A leucine on a helix of SdhE, an FAD assembly factor from Gammaproteobacteria, sits amid the site this nanobody is modelled to cover, with glutamates nearby. All structures and outcomes here are computed predictions, untested by experiment.

Target: MSDITQYNRLFWHSRRGMLELDLLLLPFLEEVYRDLPAEDQKRYEQLLTCEDTDMFEWFMQRSQPKDPELRRIVELIIKHAGPV

Starting nanobody: EVQLVESGGGVVQPGGSLRLSCAASGFTISSYYMYWYRQAAGIERELIASIGRSGRTYYVDSVKGRFTISRDNSENTMYLQMNSLRAEDTGLYYCARFDLVPSPDRPGALDLKMYWGQGTLVTVSS

Predicted structure:
């Protein structure tokens, strides 16, 4: 399985067409995903199956995912993009 | 104050080339992910290219091989070299950066603050 083929597939799914999500997901995919432990990589892939509006609300900390797995990956993405 | 100023747009024939500039002030361009977006009439802005903090670049399929994003950190400026231009490349081109900041209206929440330039118009017509 080619790393380039997997990366391109993830990029395609990470590009949501919603401007705000692209700005949060794409830098994370580019800078962090490759170096994540496998379980966190799976959490990212799980996150990509969620609705855009749910993800946006989670990233803006207006609500939380019920699933602890999703809470974990949302936290990592906010940490990478968010205020310090 | 964060500012972005695009320049270099113009009218070219199909197959022609243009080089766009995005001059940044109020921040160090290499410390942020920087983006080029374009907007054709009646269509939402679309991402076309990005350059990360390390200099790694990405392109959407429709421009890959024809457009090159780059930056000159000593000039604090990002560039988009556009070659083999086509009619569908016509549009207003924006450079962009964003921050995730505390929400002034919702304690404990965040807002996405976008910084856009004014745009530079590219017209590809014979």

That leucine, target Leu23, initially meets binder Tyr35, Phe98 and Met114. Numbering is sequential along each chain, following no antibody scheme. Each candidate makes substitutions in the template, the best binder so far, and replaces it only by outperforming it.

How do V101I and R106Y rate: helpful, harmful or neutral?

Prediction: Harmful. In CDR3, position 101 has no steady target contact either way. Tyr106 still rests on target Arg62, removing a pairing of like charges, while framework Trp116 loses target Leu19. These contacts do not clearly explain the decline.

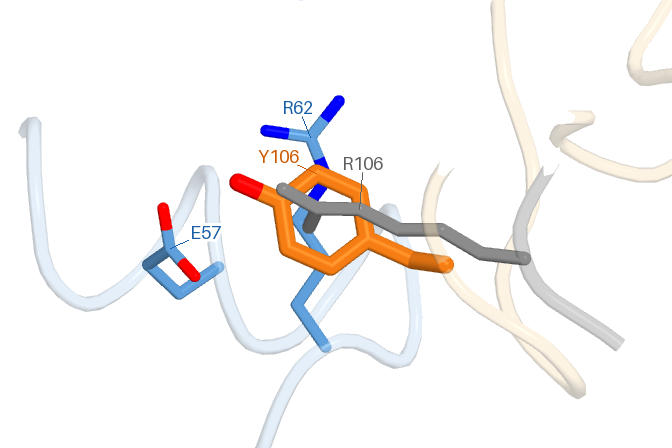
R106Y beside target Glu57 and Arg62, with the old side chain gray, the new orange and target residues blue. Each close-up shows one of several predicted models, with close polar atoms joined by dashes; some don't hold up in repeat predictions, and the text doesn't count them.

Are R106D and G108N favourable or unfavourable for binding?

Prediction: Neither; they look neutral. Asp106 gives up contact with target Arg62, and Asn108 only grazes target Gln61, as glycine does. This stretch of CDR3 seems to contribute little.

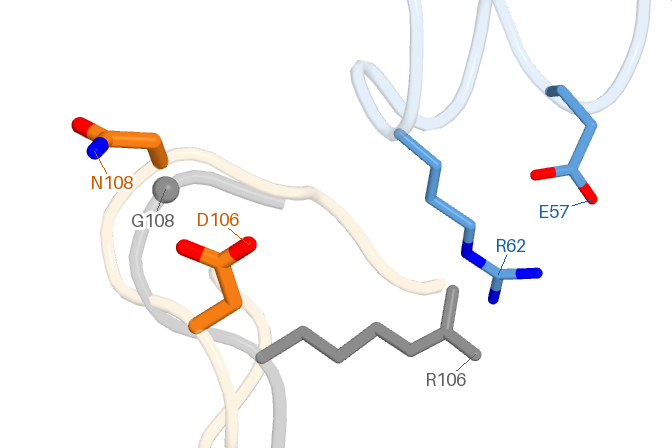
R106D and G108N near target Glu57 and Arg62.

What would you expect F98Y and L110Y to do to binding strength?

Prediction: Probably weaken it. In CDR3, Tyr98 keeps target Leu23 but loses Leu24. Tyr110 preserves leucine's contacts with target Met60 and Gln61, including the backbone hydrogen bond to Met60. Poorer hydrophobic packing at 98 may contribute, but neither substitution is isolated.

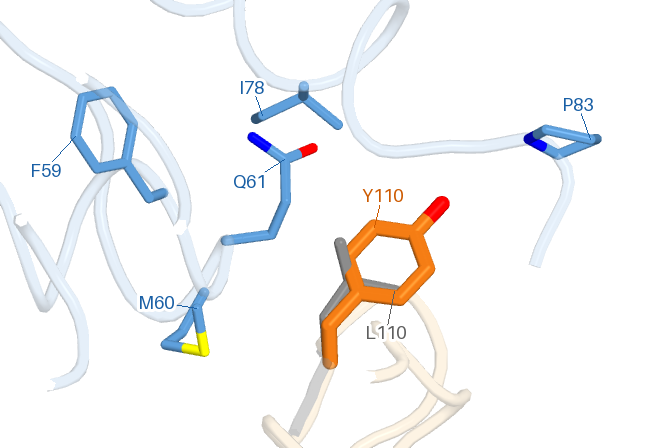
L110Y with target Met60, Gln61 and Pro83.

With Y58F and F98Y, does the binder become less sticky?

Prediction: No, about equally sticky. Phe58 in CDR2 keeps target Phe11 and adds Tyr7 and Glu30. Tyr98 now retains both target leucines and hydrogen-bonds to the Leu23 backbone, so its hydroxyl can apparently be accommodated.

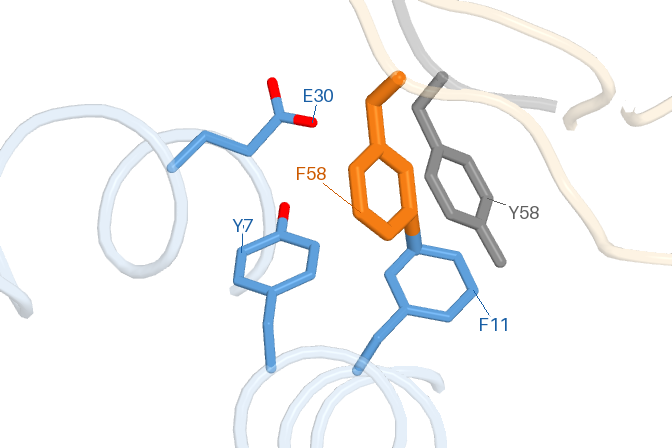
Y58F with target Tyr7, Phe11 and Glu30.

Can I order R106Y with L112D without losing binding?

Prediction: No, binding likely drops sharply. The binder cannot be placed reliably, so its new contacts are unknown. In the template, Arg106 meets target Arg62 and CDR3 Leu112 lies against target Glu20; an aspartate there plausibly sacrifices packing and repels the glutamate.

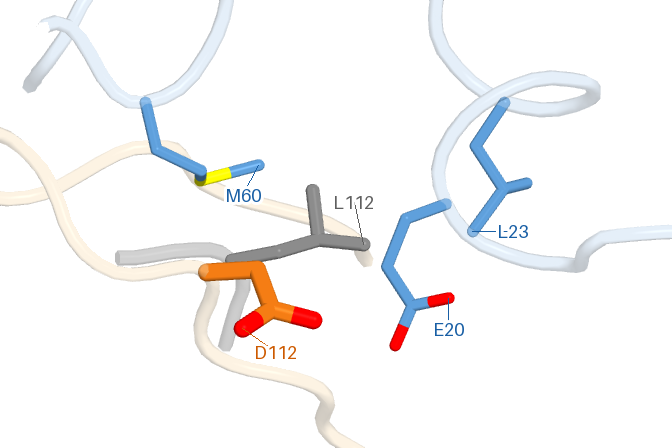
L112D with target Glu20, Leu23 and Met60.

How does the candidate with G108D and L112I fare against the template?

Prediction: About equally. Position 108 still just brushes target Gln61. Ile112 keeps target Glu20 and adds Leu23 and Met60, while binder Leu100 loses Met60 and binder Trp116 loses target Leu19. Staying hydrophobic at 112 seems acceptable.

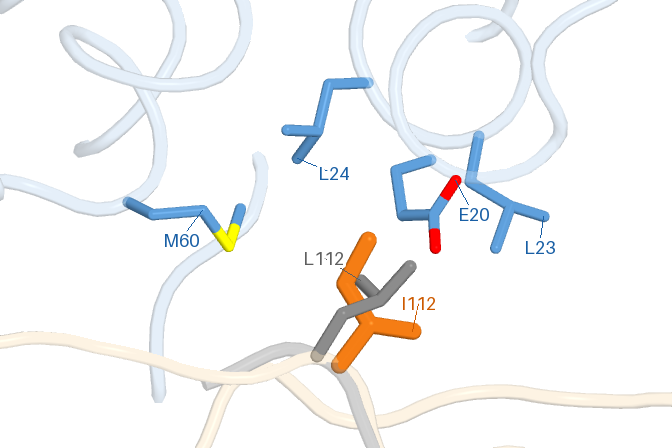
L112I among target Glu20, Leu23, Leu24 and Met60.

Do R56N and L110W help, hurt or change nothing?

Prediction: They hurt badly, leaving no dependable binding arrangement. Asparagine cannot reproduce the salt bridge from CDR2 Arg56 to target Glu30, and tryptophan may be too bulky where Leu110 meets target Met60 and Gln61. Either could be responsible.

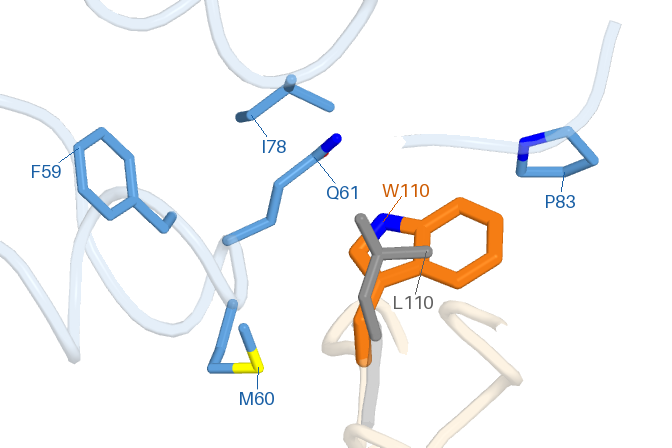
L110W with target Met60, Gln61 and Pro83.

Is Y58F with L110Y favourable or unfavourable?

Prediction: It looks neutral. Phe58 trades target Phe11 for Leu26 and Glu30. Tyr110 keeps the backbone bond and adds target Pro83, while binder Arg53 loses its salt bridge to target Glu31. Thus L110Y and F98Y are each tolerated alongside Y58F, despite faring worse together.

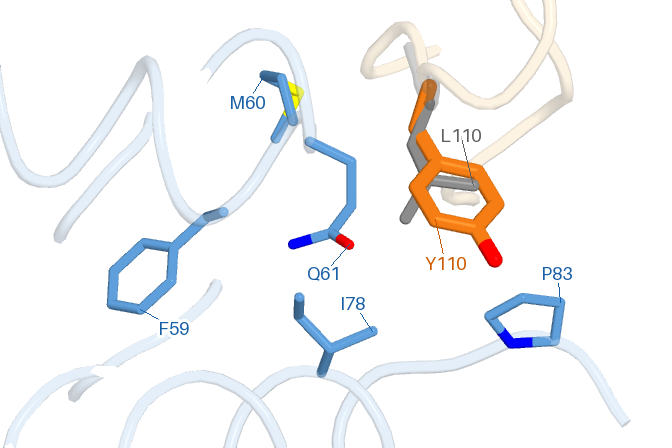
L110Y beside target Phe59, Met60, Gln61 and Pro83.

What, if anything, should Y33H and L100P do to binding?

Prediction: Probably weaken it. His33 in CDR1 keeps target Pro27 and Glu30 but loses Glu31. Pro100 in CDR3 holds target Ala81 while losing Met60 and Gly82. Both smaller residues cover less surface, and proline may also constrain the loop.

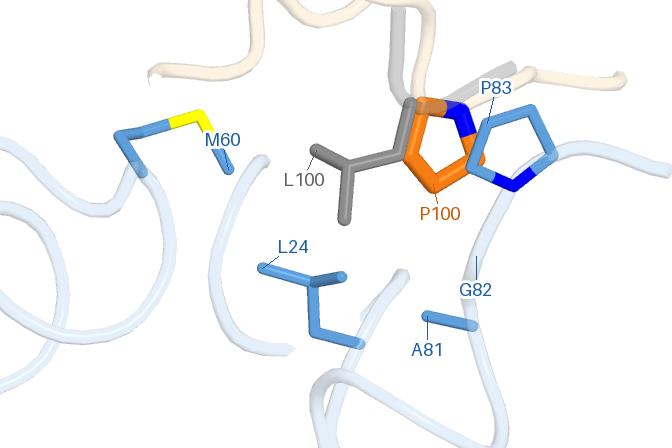
L100P with target Met60, Ala81 and Gly82.

Do Y58D and G108A make the binder less sticky?

Prediction: No, it stays about as sticky. Asp58 still touches target Phe11 and hydrogen-bonds to Tyr7, but approaches the similarly charged Glu30. Ala108 gains a backbone hydrogen bond to target Gln61, while binder Phe98 loses target Leu24. Gains and costs may cancel.

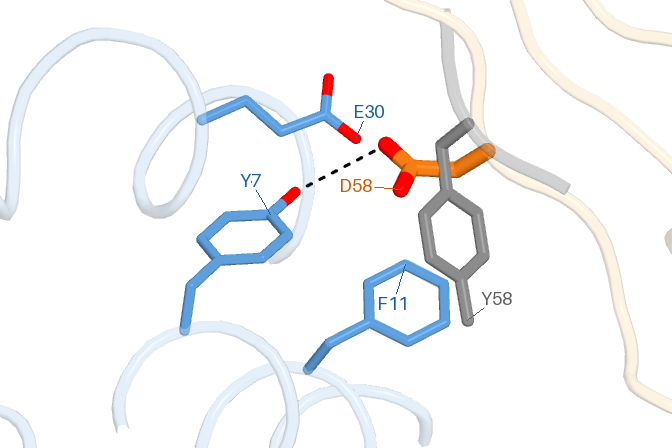
Y58D with target Tyr7, Phe11 and Glu30.

Can I order Y33N with L100K and expect binding to hold?

Prediction: No, it likely falls steeply, and no trustworthy complex emerges. Asparagine removes the ring lying against target Pro27, Glu30 and Glu31. Lysine brings charge to leucine's largely nonpolar site by target Met60 and Ala81. Both are plausible costs.

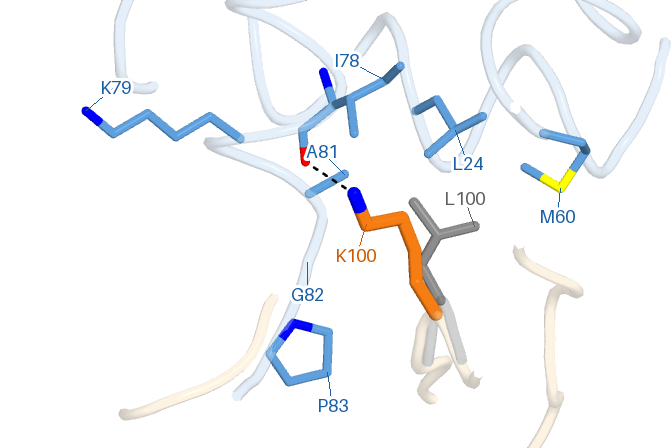
L100K with target Leu24, Met60 and Ala81.

How do R53Y and L110I fare compared with the template?

Prediction: Far worse, with the binder's placement uncertain. Tyrosine cannot form the salt bridge from CDR2 Arg53 to target Glu31, though an earlier candidate loses that bridge without evident cost. Isoleucine branches near the backbone and might disturb the hydrogen bond to target Met60.

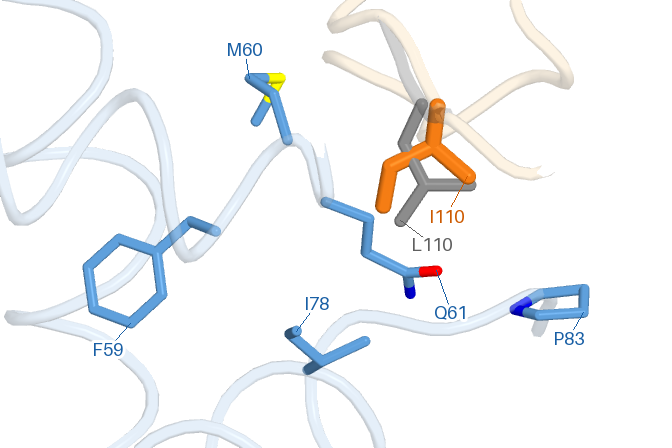
L110I with target Phe59, Met60 and Gln61.

How would you rate R53K with L100K: helpful, harmful or neutral?

Prediction: Very harmful; no reliable contacts can be read. Lys53 preserves the charge that faces target Glu31, so suspicion falls on Lys100, again replacing leucine at a nonpolar patch. That remains an inference, since L100K never appears alone.

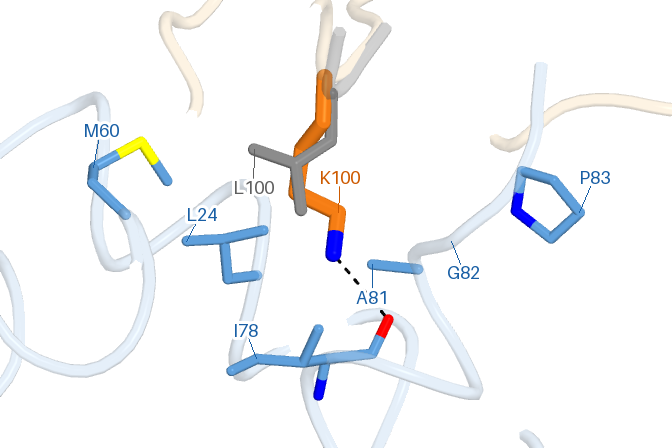
L100K beside target Met60, Ala81 and Gly82.

Are L100M and A109F favourable or unfavourable for binding?

Prediction: Neither, so the starting design remains the template. Met100 keeps leucine's contacts and adds target Leu24, consistent with a site that accepts hydrophobic chains. Phe109 settles on target Arg62, which alanine scarcely reaches, as binder Arg106 loses that packing.

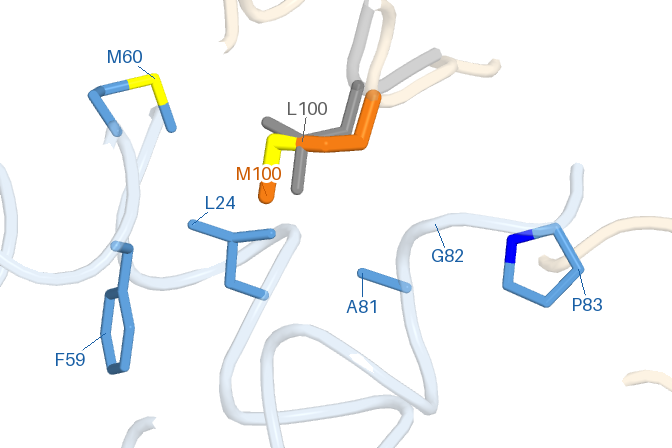
L100M among target Leu24, Met60, Ala81 and Gly82.

What would you expect Y35M and L100F to do to binding?

Prediction: Probably strengthen it, and both enter the template. Met35 in CDR1 keeps tyrosine's contact with target Leu23. Phe100 retains target Ala81 but shifts from Met60 and Gly82 to Leu23 and Leu24. Binder Leu112 and Met114 gain target Leu19 as Trp116 releases it, and binder Phe98 loses Leu24. The new ring may suit the leucine patch, though the credit cannot be divided.

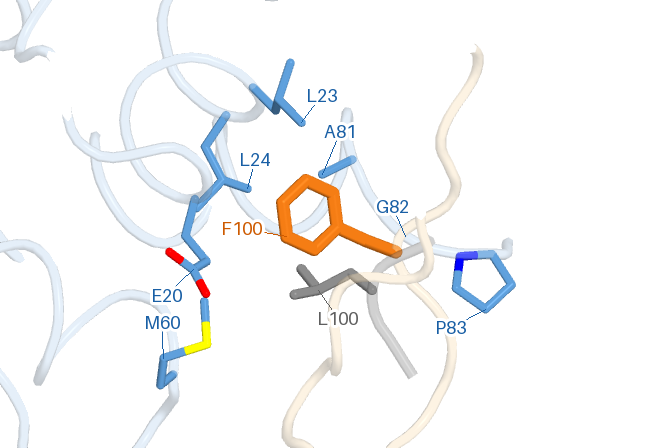
L100F with target Leu23, Leu24, Met60 and Ala81.

With S50K and Y58W, does the binder become less sticky?

Prediction: No, stickier, and both join the template. In CDR2, Ser50 has no steady contact, whereas Lys50 forms a salt bridge with target Glu30. Trp58 meets target Phe11, as tyrosine does. Target Glu31 exchanges its salt bridge with binder Arg53 for a hydrogen bond with binder Ser54. The charge pair, the larger ring or both may explain the gain.

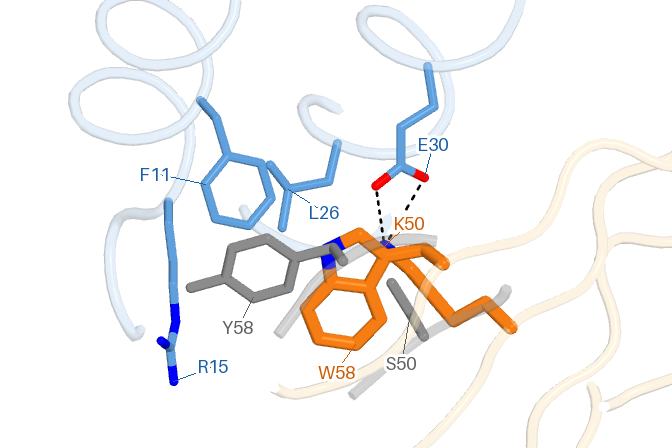
S50K and Y58W with target Phe11, Arg15, Leu26 and Glu30.

Which design comes out best?

The one carrying Y35M, S50K, Y58W and L100F is predicted to be far better than the start, with moderate confidence in its modelled interface.

Final nanobody: EVQLVESGGGVVQPGGSLRLSCAASGFTISSYYMMWYRQAAGIERELIAKIGRSGRTWYVDSVKGRFTISRDNSENTMYLQMNSLRAEDTGLYYCARFDFVPSPDRPGALDLKMYWGQGTLVTVSS

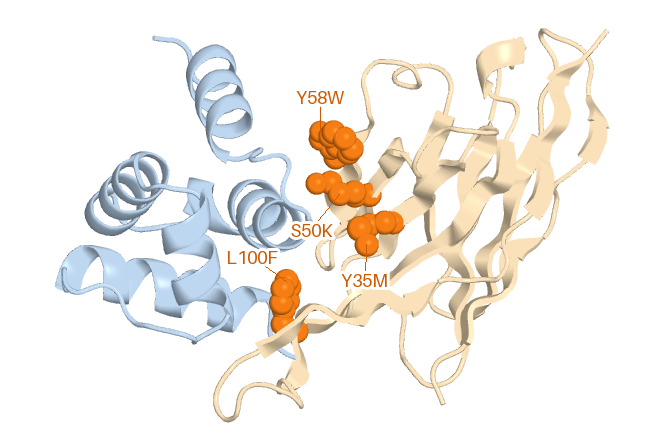
The whole final complex, target pale blue and binder pale orange, with side chains that differ from the start as orange spheres.

What does this target want from a binder?

The predictions favour a hydrophobic centre, with binder Met35, Phe98, Phe100, Leu112 and Met114 covering target Leu19, Leu23 and Leu24. Around it, they favour aromatic Tyr33 on target Pro27, Trp58 on target Phe11, positive Lys50 facing target Glu30, and polar Ser54 beside target Glu31. They also support keeping binder Leu110, bonded backbone to backbone with target Met60, and binder Arg53 and Arg56, which end up hydrogen-bonded to the target backbone at His80 and Glu30 respectively.

Binder positions 58 and 108 tolerate variety. The predictions discourage lysine or proline at 100, aspartate at 112, smaller residues at 33, and tryptophan or isoleucine at 110, although each warning rests on paired substitutions.